Side-chain changes in a nanobody against YbeY

The target is endoribonuclease YbeY from Gloeobacterales: MARAYRLGEDLGTGAKCVKFLINLASTPSMAVVPTAVELCIQAAVDDPVGEARWQSWFDQWLLELQSAGAVELTLRLTDDAEIRRLNARFRGVDAPTDVLSFEFEADDTQALIAEEPLYLGDIVVSVPTATRQAREFGHTLEVELAWLAVHGLLHLLGWDHPDEQSWRAMVTQQARLLKGVNVVYDWPSVYPVG

The starting binder is a 124-residue nanobody: QVQLQQSGGGLVQAGGSLRLSCAASGRNLYKYNIGWFRQAPGKEREFVGGIRLLINSTTYADSVRGRFTISRDDAKATVYLQMNSLKPEDTAVYYCATNAPRKGLTSEESYSIWGQGTQVTVSS

The two are predicted to dock like this:
Amino acid sequence: MARAYRLGEDLGTGAKCVKFLINLASTPSMAVVPTAVELCIQAAVDDPVGEARWQSWFDQWLLELQSAGAVELTLRLTDDAEIRRLNARFRGVDAPTDVLSFEFEADDTQALIAEEPLYLGDIVVSVPTATRQAREFGHTLEVELAWLAVHGLLHLLGWDHPDEQSWRAMVTQQARLLKGVNVVYDWPSVYPVG
Amino acid sequence: QVQLQQSGGGLVQAGGSLRLSCAASGRNLYKYNIGWFRQAPGKEREFVGGIRLLINSTTYADSVRGRFTISRDDAKATVYLQMNSLKPEDTAVYYCATNAPRKGLTSEESYSIWGQGTQVTVSS
Repeated sequence: MARAYRLGEDLGTGAKCVKFLINLASTPSMAVVPTAVELCIQAAVDDPVGEARWQSWFDQWLLELQSAGAVELTLRLTDDAEIRRLNARFRGVDAPTDVLSFEFEADDTQALIAEEPLYLGDIVVSVPTATRQAREFGHTLEVELAWLAVHGLLHLLGWDHPDEQSWRAMVTQQARLLKGVNVVYDWPSVYPVG
Repeated sequence: QVQLQQSGGGLVQAGGSLRLSCAASGRNLYKYNIGWFRQAPGKEREFVGGIRLLINSTTYADSVRGRFTISRDDAKATVYLQMNSLKPEDTAVYYCATNAPRKGLTSEESYSIWGQGTQVTVSS
């Protein structure tokens, strides 16, 4: 299952972005430590959103999801060829897709004793597929990329949609999180159900 | 390596309440799930309830839903099981356990670190 292993090791990148977590971890407080997000962006294609905006969005989304403590994740923006290879290898589907999520699964010992942020896993988005979907759905590429990224984030946090009720709960949550960063996604127009 | 220290058990009359504590020996409580299990004499250990501390999401066995509540105190690295409306059938040794954030909550095989157990006895 694609959710069972760490994409960074599979791609041979080993990429952990070492960003500014030191500023949060080195400033202890008597209160509960707020959520801190280390986002590693790997752009194999042009990134129309930009690193600062991605970081701002993920900071806000994780704050709204009420996660505590320090976390780390990777967002990889890529092409159809790479995501097709990943989809075939890890989901058994030889076709491009819009987003894949690879949950990090550490053994209990490593996850529990590390002083580093909790690694959530990797989100991989095909920008060409997102571009075609944005055109089909009638909104900007930025809106489509935000939708796909927050969908991947919810999967990394343990959300799933095996049935229609859980699907509706998940897309409702995605729309709420996008609204929190001033992005409107009219999902009933895009995914008419029922 | 985290260690779990349990406390709070004892004897109580039916209809009463108890609160169990599970103190973890680490600072990073949010990196774990905590599960509560119980084992009555002559029975297999069964799931009672659990919490995904990263997203603060709780799950309960049907037999205790509405009567038991899991809560947390991150400053003390402690998770609590509040047990209300206790019945004689709740008599058991209660255990807390941890696993990694992505593991399932309900299967005891998914947990690798266990507390020492505490006896709860509910008299008629």

All structures and binding effects here are computed, not measured, and may be mistaken. Numbering is sequential along each chain rather than by an antibody scheme.

In CDR1, binder Tyr30 lies against target Ala68 to Ala70, while Lys31 and Tyr32 hydrogen-bond to the target's backbone at Leu112, Ala114 and Glu116. In CDR2, Leu54 and Ile55 meet target Leu118 and Leu157. In CDR3, Arg102 forms a salt bridge with target Glu103, and Ala100 and Ser112 hydrogen-bond to target Asp108. This design begins as the current lead, and changes always refer to binder residues.

1. Q: Do methionine in place of Tyr30, threonine in place of Arg102 and arginine in place of Lys103 strengthen predicted binding? A: No, it gets weaker. The candidate has no reliable pose. Threonine lacks the charge and reach that link Arg102 to target Glu103 and the backbone of Leu120 and Leu156, which may contribute.

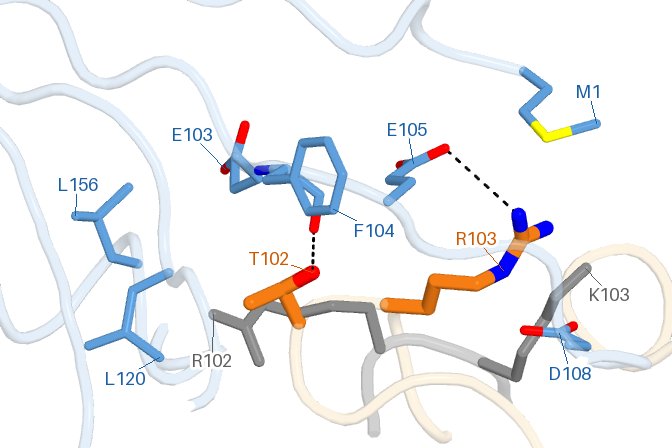
Binder Thr102 and Arg103 near target Glu103, Glu105 and Asp108, with old side chains gray, new ones orange and target residues blue. Only one of the repeated predictions is pictured each time, with dashes for its possible hydrogen bonds; the description keeps to bonds found in a majority of the models.

2. Q: Alanine in place of Asn28, arginine in place of Lys31 and aspartate in place of Tyr32 make a better predicted binder: agree or disagree? A: Disagree; it is worse. Its placement is uncertain. Aspartate puts a charge where a ring covers target Leu112, plausibly a poor match.

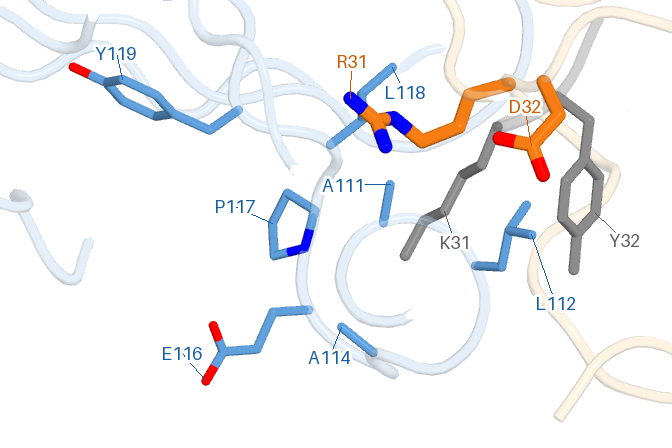
Binder Arg31 and Asp32, overlaid on the earlier pose, near target Leu112, Glu116 and Leu118.

3. Q: Could you say whether aspartate in place of Tyr32, methionine in place of Leu54 and serine in place of Arg102 are predicted to be favourable? A: No, unfavourable. No dependable pose emerges. The candidate gives up both the ring against target Leu112 and the charge paired with target Glu103; either could matter.

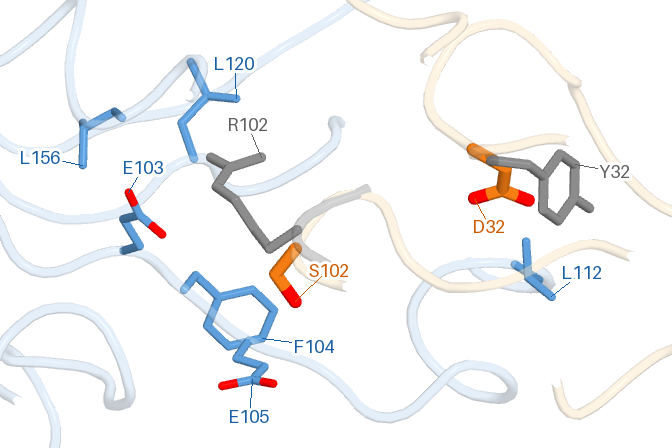
Binder Ser102 and Asp32, overlaid on the earlier pose, near target Glu103 and Leu112.

4. Q: Is modelled binding preserved, improved or reduced with histidine in place of Arg27, phenylalanine in place of Tyr30 and valine in place of Leu54? A: Reduced. The pose is unresolved. Phenylalanine lacks a hydroxyl to bond with target Ala70, and shorter valine may miss target Leu118.

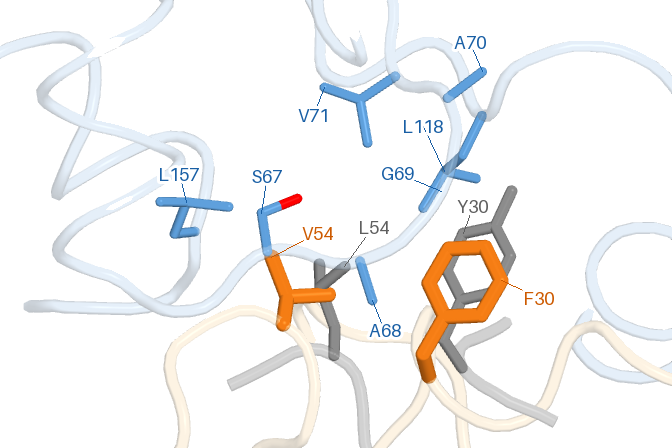
Binder Val54 and Phe30 near target Ala68, Ala70 and Leu118.

5. Q: Are valine in place of Pro101, histidine in place of Arg102 and aspartate in place of Ser112 expected to increase affinity? A: No; little change is expected. His102 still touches target Glu103, but the salt bridge and backbone bonds go, as does position 112's bond to target Asp108. New contacts may compensate: Val101 with target Leu118, Arg52 with target Gly158, and Leu54 with target Val71.

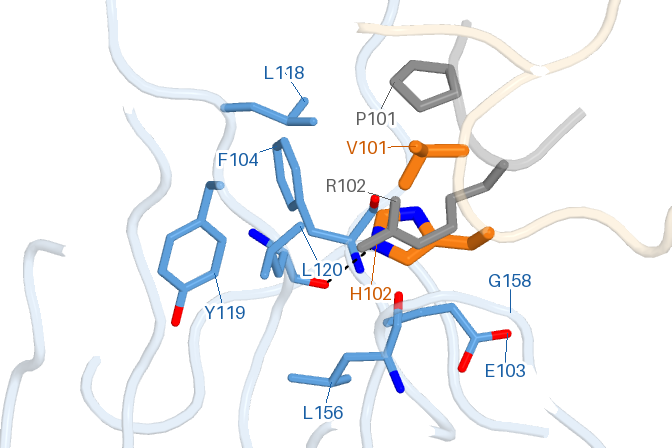
Binder His102 and Val101 near target Glu103, Leu118 and Leu120.

6. Q: Is predicted binding better or worse with valine in place of Tyr30, methionine in place of Tyr32 and threonine in place of Ala100? A: Worse, apparently. The candidate cannot be placed confidently. Losing the two broad rings that cover target Ala68 to Ala70 and Leu112 is a possible cause.

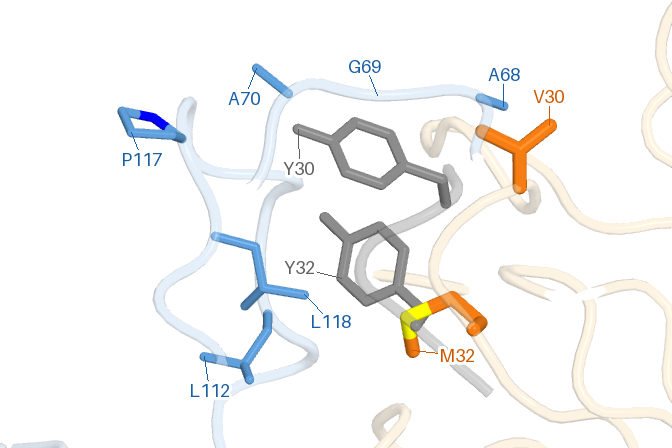
Binder Val30 and Met32 near target Ala68, Ala70 and Leu112.

7. Q: Do arginine in place of Lys31, glutamine in place of Ala100 and histidine in place of Arg102 strengthen the modelled hold? A: Yes, greatly, and this becomes the current lead. Arg31 bonds to the backbone of target Ala111 and Glu116. Gln100 reaches target Glu105 and Ala106, with hydrogen bonds to Ala106 and Asp108. His102 rests on target Glu103 and Glu105. The new Arg52 and Leu54 contacts of candidate 5 recur. That candidate also has His102, so histidine alone seems insufficient to explain the gain.

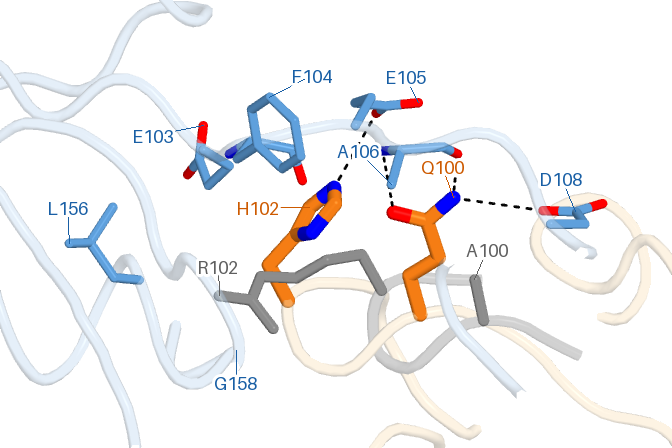
Binder His102 and Gln100 near target Glu103, Glu105, Ala106 and Asp108.

8. Q: Tryptophan in place of Tyr30, isoleucine in place of Leu54 and tyrosine in place of Ser112 improve predicted binding: agree or disagree? A: Disagree; it is far worse. Trp30 adds contact with target Ala70 and Leu118, and Ile54 with target Leu157. Tyr112 touches target Asp108 without serine's hydrogen bond. These contacts do not explain so large a drop.

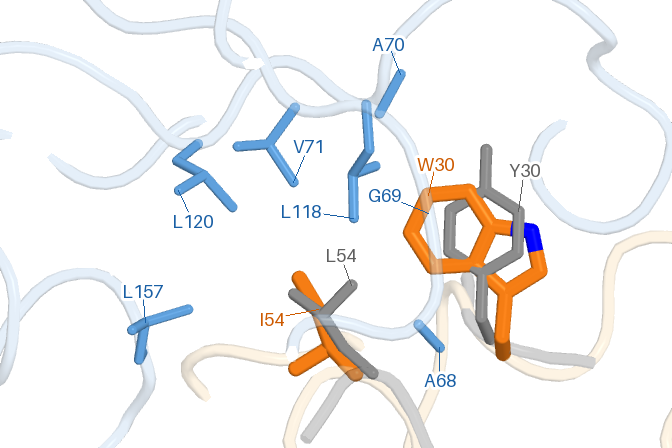
Binder Ile54 and Trp30 near target Ala68, Val71, Leu118 and Leu157.

9. Q: Would you call lysine in place of Tyr30, valine in place of Arg31 and phenylalanine in place of His102 favourable for predicted binding? A: No, strongly unfavourable. There is no trustworthy pose. Valine cannot reproduce arginine's side-chain hydrogen bonds, and nonpolar phenylalanine probably suits target Glu103 and Glu105 less than histidine does.

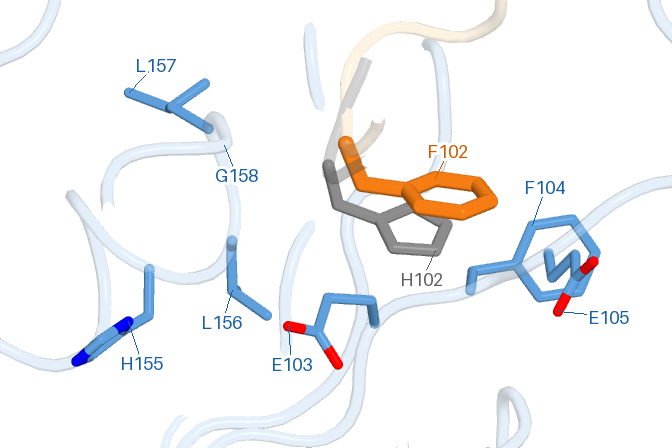
Binder Phe102 near target Glu103, Phe104 and Glu105.

10. Q: Is computed binding preserved, improved or reduced with serine in place of Tyr30, proline in place of Glu108 and aspartate in place of Ser112? A: Sharply reduced. Where tyrosine covers target Ala68 and Gly69, little Ser30 only grazes Ala68, a likely cost. Asp112 loses the bond to target Asp108. Binder position 108 makes no lasting contact either way.

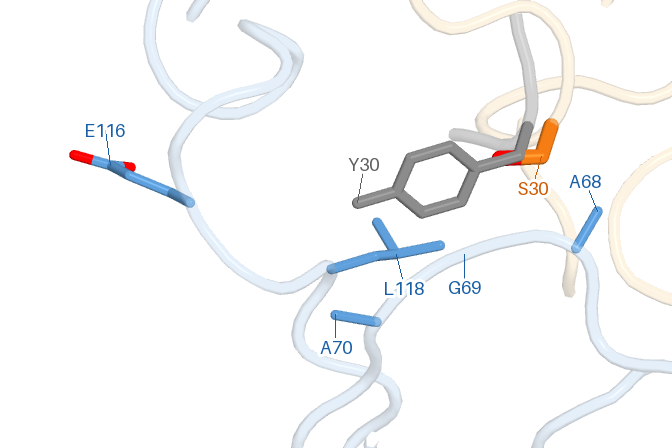
Binder Ser30 near target Ala68, Gly69 and Ala70.

11. Q: Are serine in place of Asn28, tyrosine in place of Ile55 and methionine in place of Ser57 expected to raise affinity? A: Yes, an increase is expected, making this the current lead. Tyr55 keeps isoleucine's contact with target Leu65, adds Leu157, and hydrogen-bonds to Trp159 and the Leu157 backbone. Met57 settles against target Trp159, which serine does not engage. These greasy and polar contacts together seem to outweigh Asn28's lost bond to target Ala114.

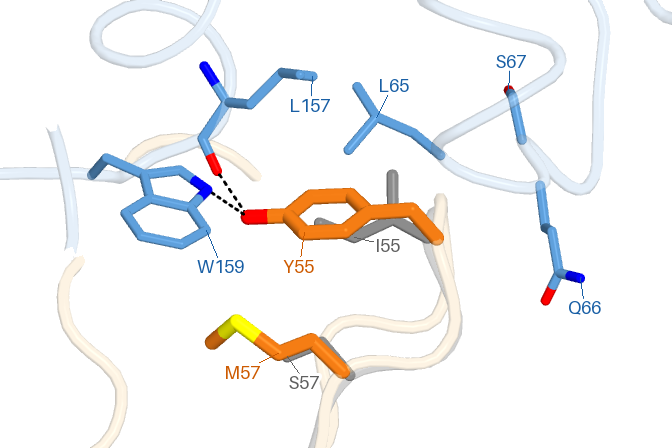
Binder Tyr55 and Met57 near target Leu65, Leu157 and Trp159.

12. Q: Is modelled binding better or worse with tryptophan in place of Tyr30, glycine in place of Asn99 and valine in place of Pro101? A: Neither; it should be similar, so the current lead stays. Trp30 covers target Ala68, Gly69 and Leu118 as tyrosine now does, but without its bond to Ala70. Val101, like proline, only brushes the target, and position 99 stays clear of it.

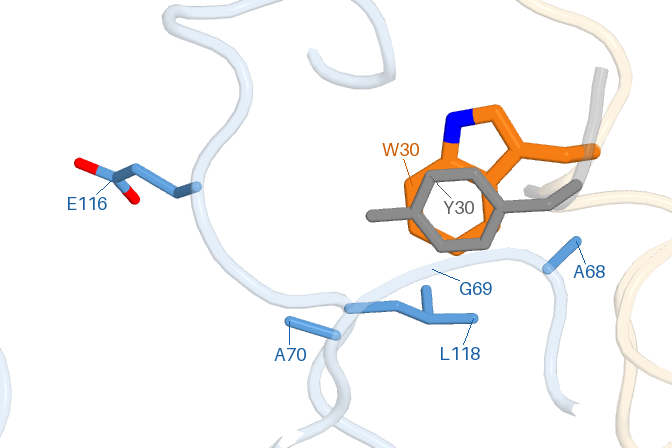
Binder Trp30 near target Ala68, Gly69, Ala70 and Leu118.

13. Q: Do valine in place of Tyr55, alanine in place of Gln100 and tyrosine in place of Lys103 tighten predicted binding? A: No, it gets much weaker. The pose is uncertain. Gone are the side chains that bond to target Trp159, reach Ala106 and form a salt bridge with Glu105; any could be responsible.

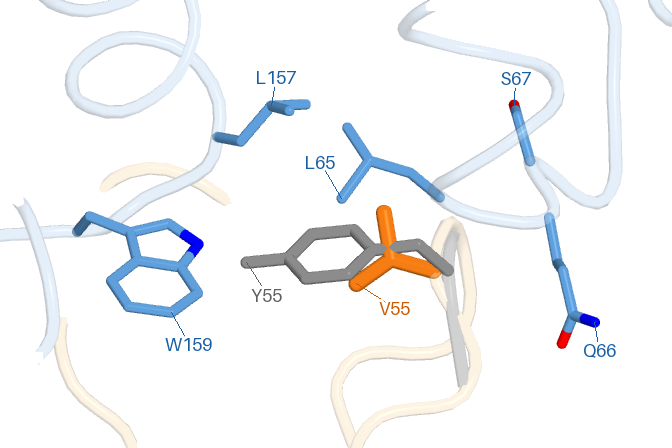
Binder Val55, overlaid on the earlier pose, near target Leu65, Leu157 and Trp159.

14. Q: Serine in place of Tyr30, isoleucine in place of Leu54 and glutamate in place of Gln100 give a better predicted binder: agree or disagree? A: Disagree; it is much worse. No convincing pose appears. Position 30 loses its ring, and Glu100 may be repelled by target Glu105 and Asp108.

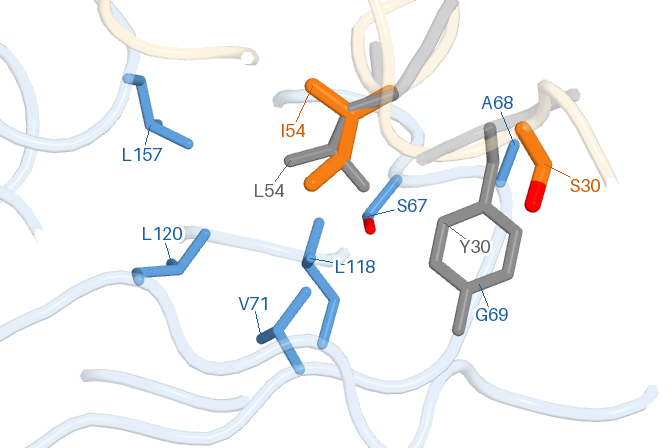
Binder Ile54 and Ser30, overlaid on the earlier pose, near target Ala68, Val71 and Leu118.

15. Q: Could you say whether tryptophan in place of Tyr30, leucine in place of Ile34 and valine in place of Pro101 are predicted to be favourable? A: Yes, favourable, and this becomes the current lead. Trp30 covers the same patch as in candidate 12, while Val101 now sits against target Leu118. The two candidates differ only at positions 34 and 99, neither in steady contact with the target, so an indirect effect on loop shape is possible.

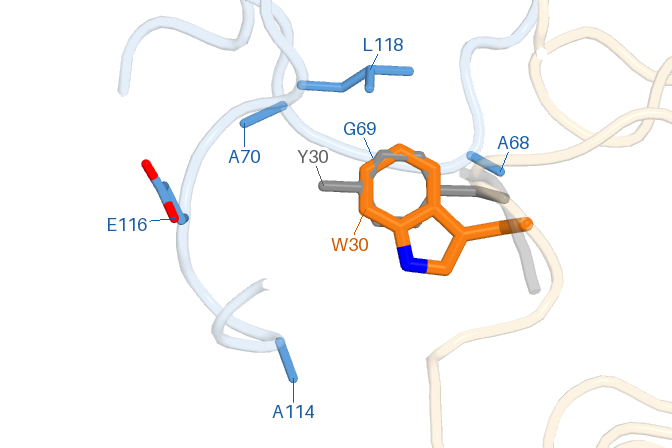
Binder Trp30 near target Ala68, Gly69 and Leu118.

16. Q: Is predicted binding preserved, improved or reduced with tyrosine in place of Trp30, methionine in place of Val101 and glutamate in place of His102? A: Greatly reduced. The pose is unreliable. Tyr30 serves in earlier leads, so suspicion falls on longer Met101 beside target Leu118 and on negative Glu102 facing target Glu103 and Glu105.

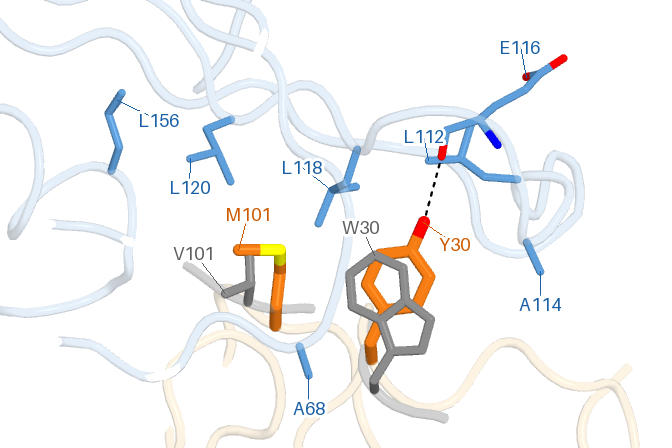
Binder Tyr30 and Met101 near target Ala68, Leu118 and Leu120.

17. Q: Are serine in place of Trp30, isoleucine in place of Tyr55 and serine in place of Gln100 expected to increase affinity? A: No; a large decrease is expected. All three smaller side chains lose reach, the likely cause. Ser30 retains only target Ala68, Ile55 only target Leu65, and Ser100 scarcely meets target Glu105.

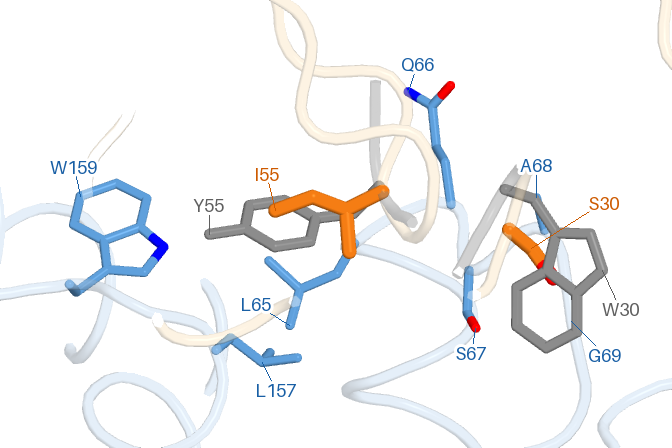
Binder Ile55 and Ser30 near target Leu65, Ala68, Leu157 and Trp159.

Candidate 15, which also carries the changes from 7 and 11, is the best overall and is predicted to bind far better than the start, in a confident pose: QVQLQQSGGGLVQAGGSLRLSCAASGRSLWRYNLGWFRQAPGKEREFVGGIRLLYNMTTYADSVRGRFTISRDDAKATVYLQMNSLKPEDTAVYYCATNQVHKGLTSEESYSIWGQGTQVTVSS

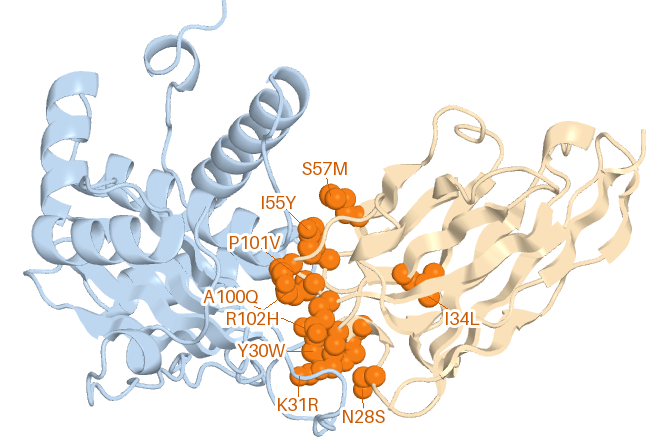
The final complex, with the target pale blue, the binder pale orange and side chains that differ from the start as orange spheres.

Because changes come in groups, single-position preferences are inferences. On the target's nonpolar surface, the predictions favor tryptophan or tyrosine at binder position 30 over Ala68, Gly69 and Leu118, with Val101 also against Leu118 and Leu54 against Val71. They favor Tyr55 and Met57 around target Leu65, Leu157 and Trp159, and long hydrogen-bond donors, Arg31 and Arg52, for the target's backbone at Glu116, Leu157 and Gly158. Along the acidic stretch from target Glu103 to Asp108, they favor polar or positive side chains: Gln100, His102 and Lys103. They disfavor candidates that shrink positions 30, 55 or 100, replace Tyr32 or Leu54, or put a negative charge at 100 or 102.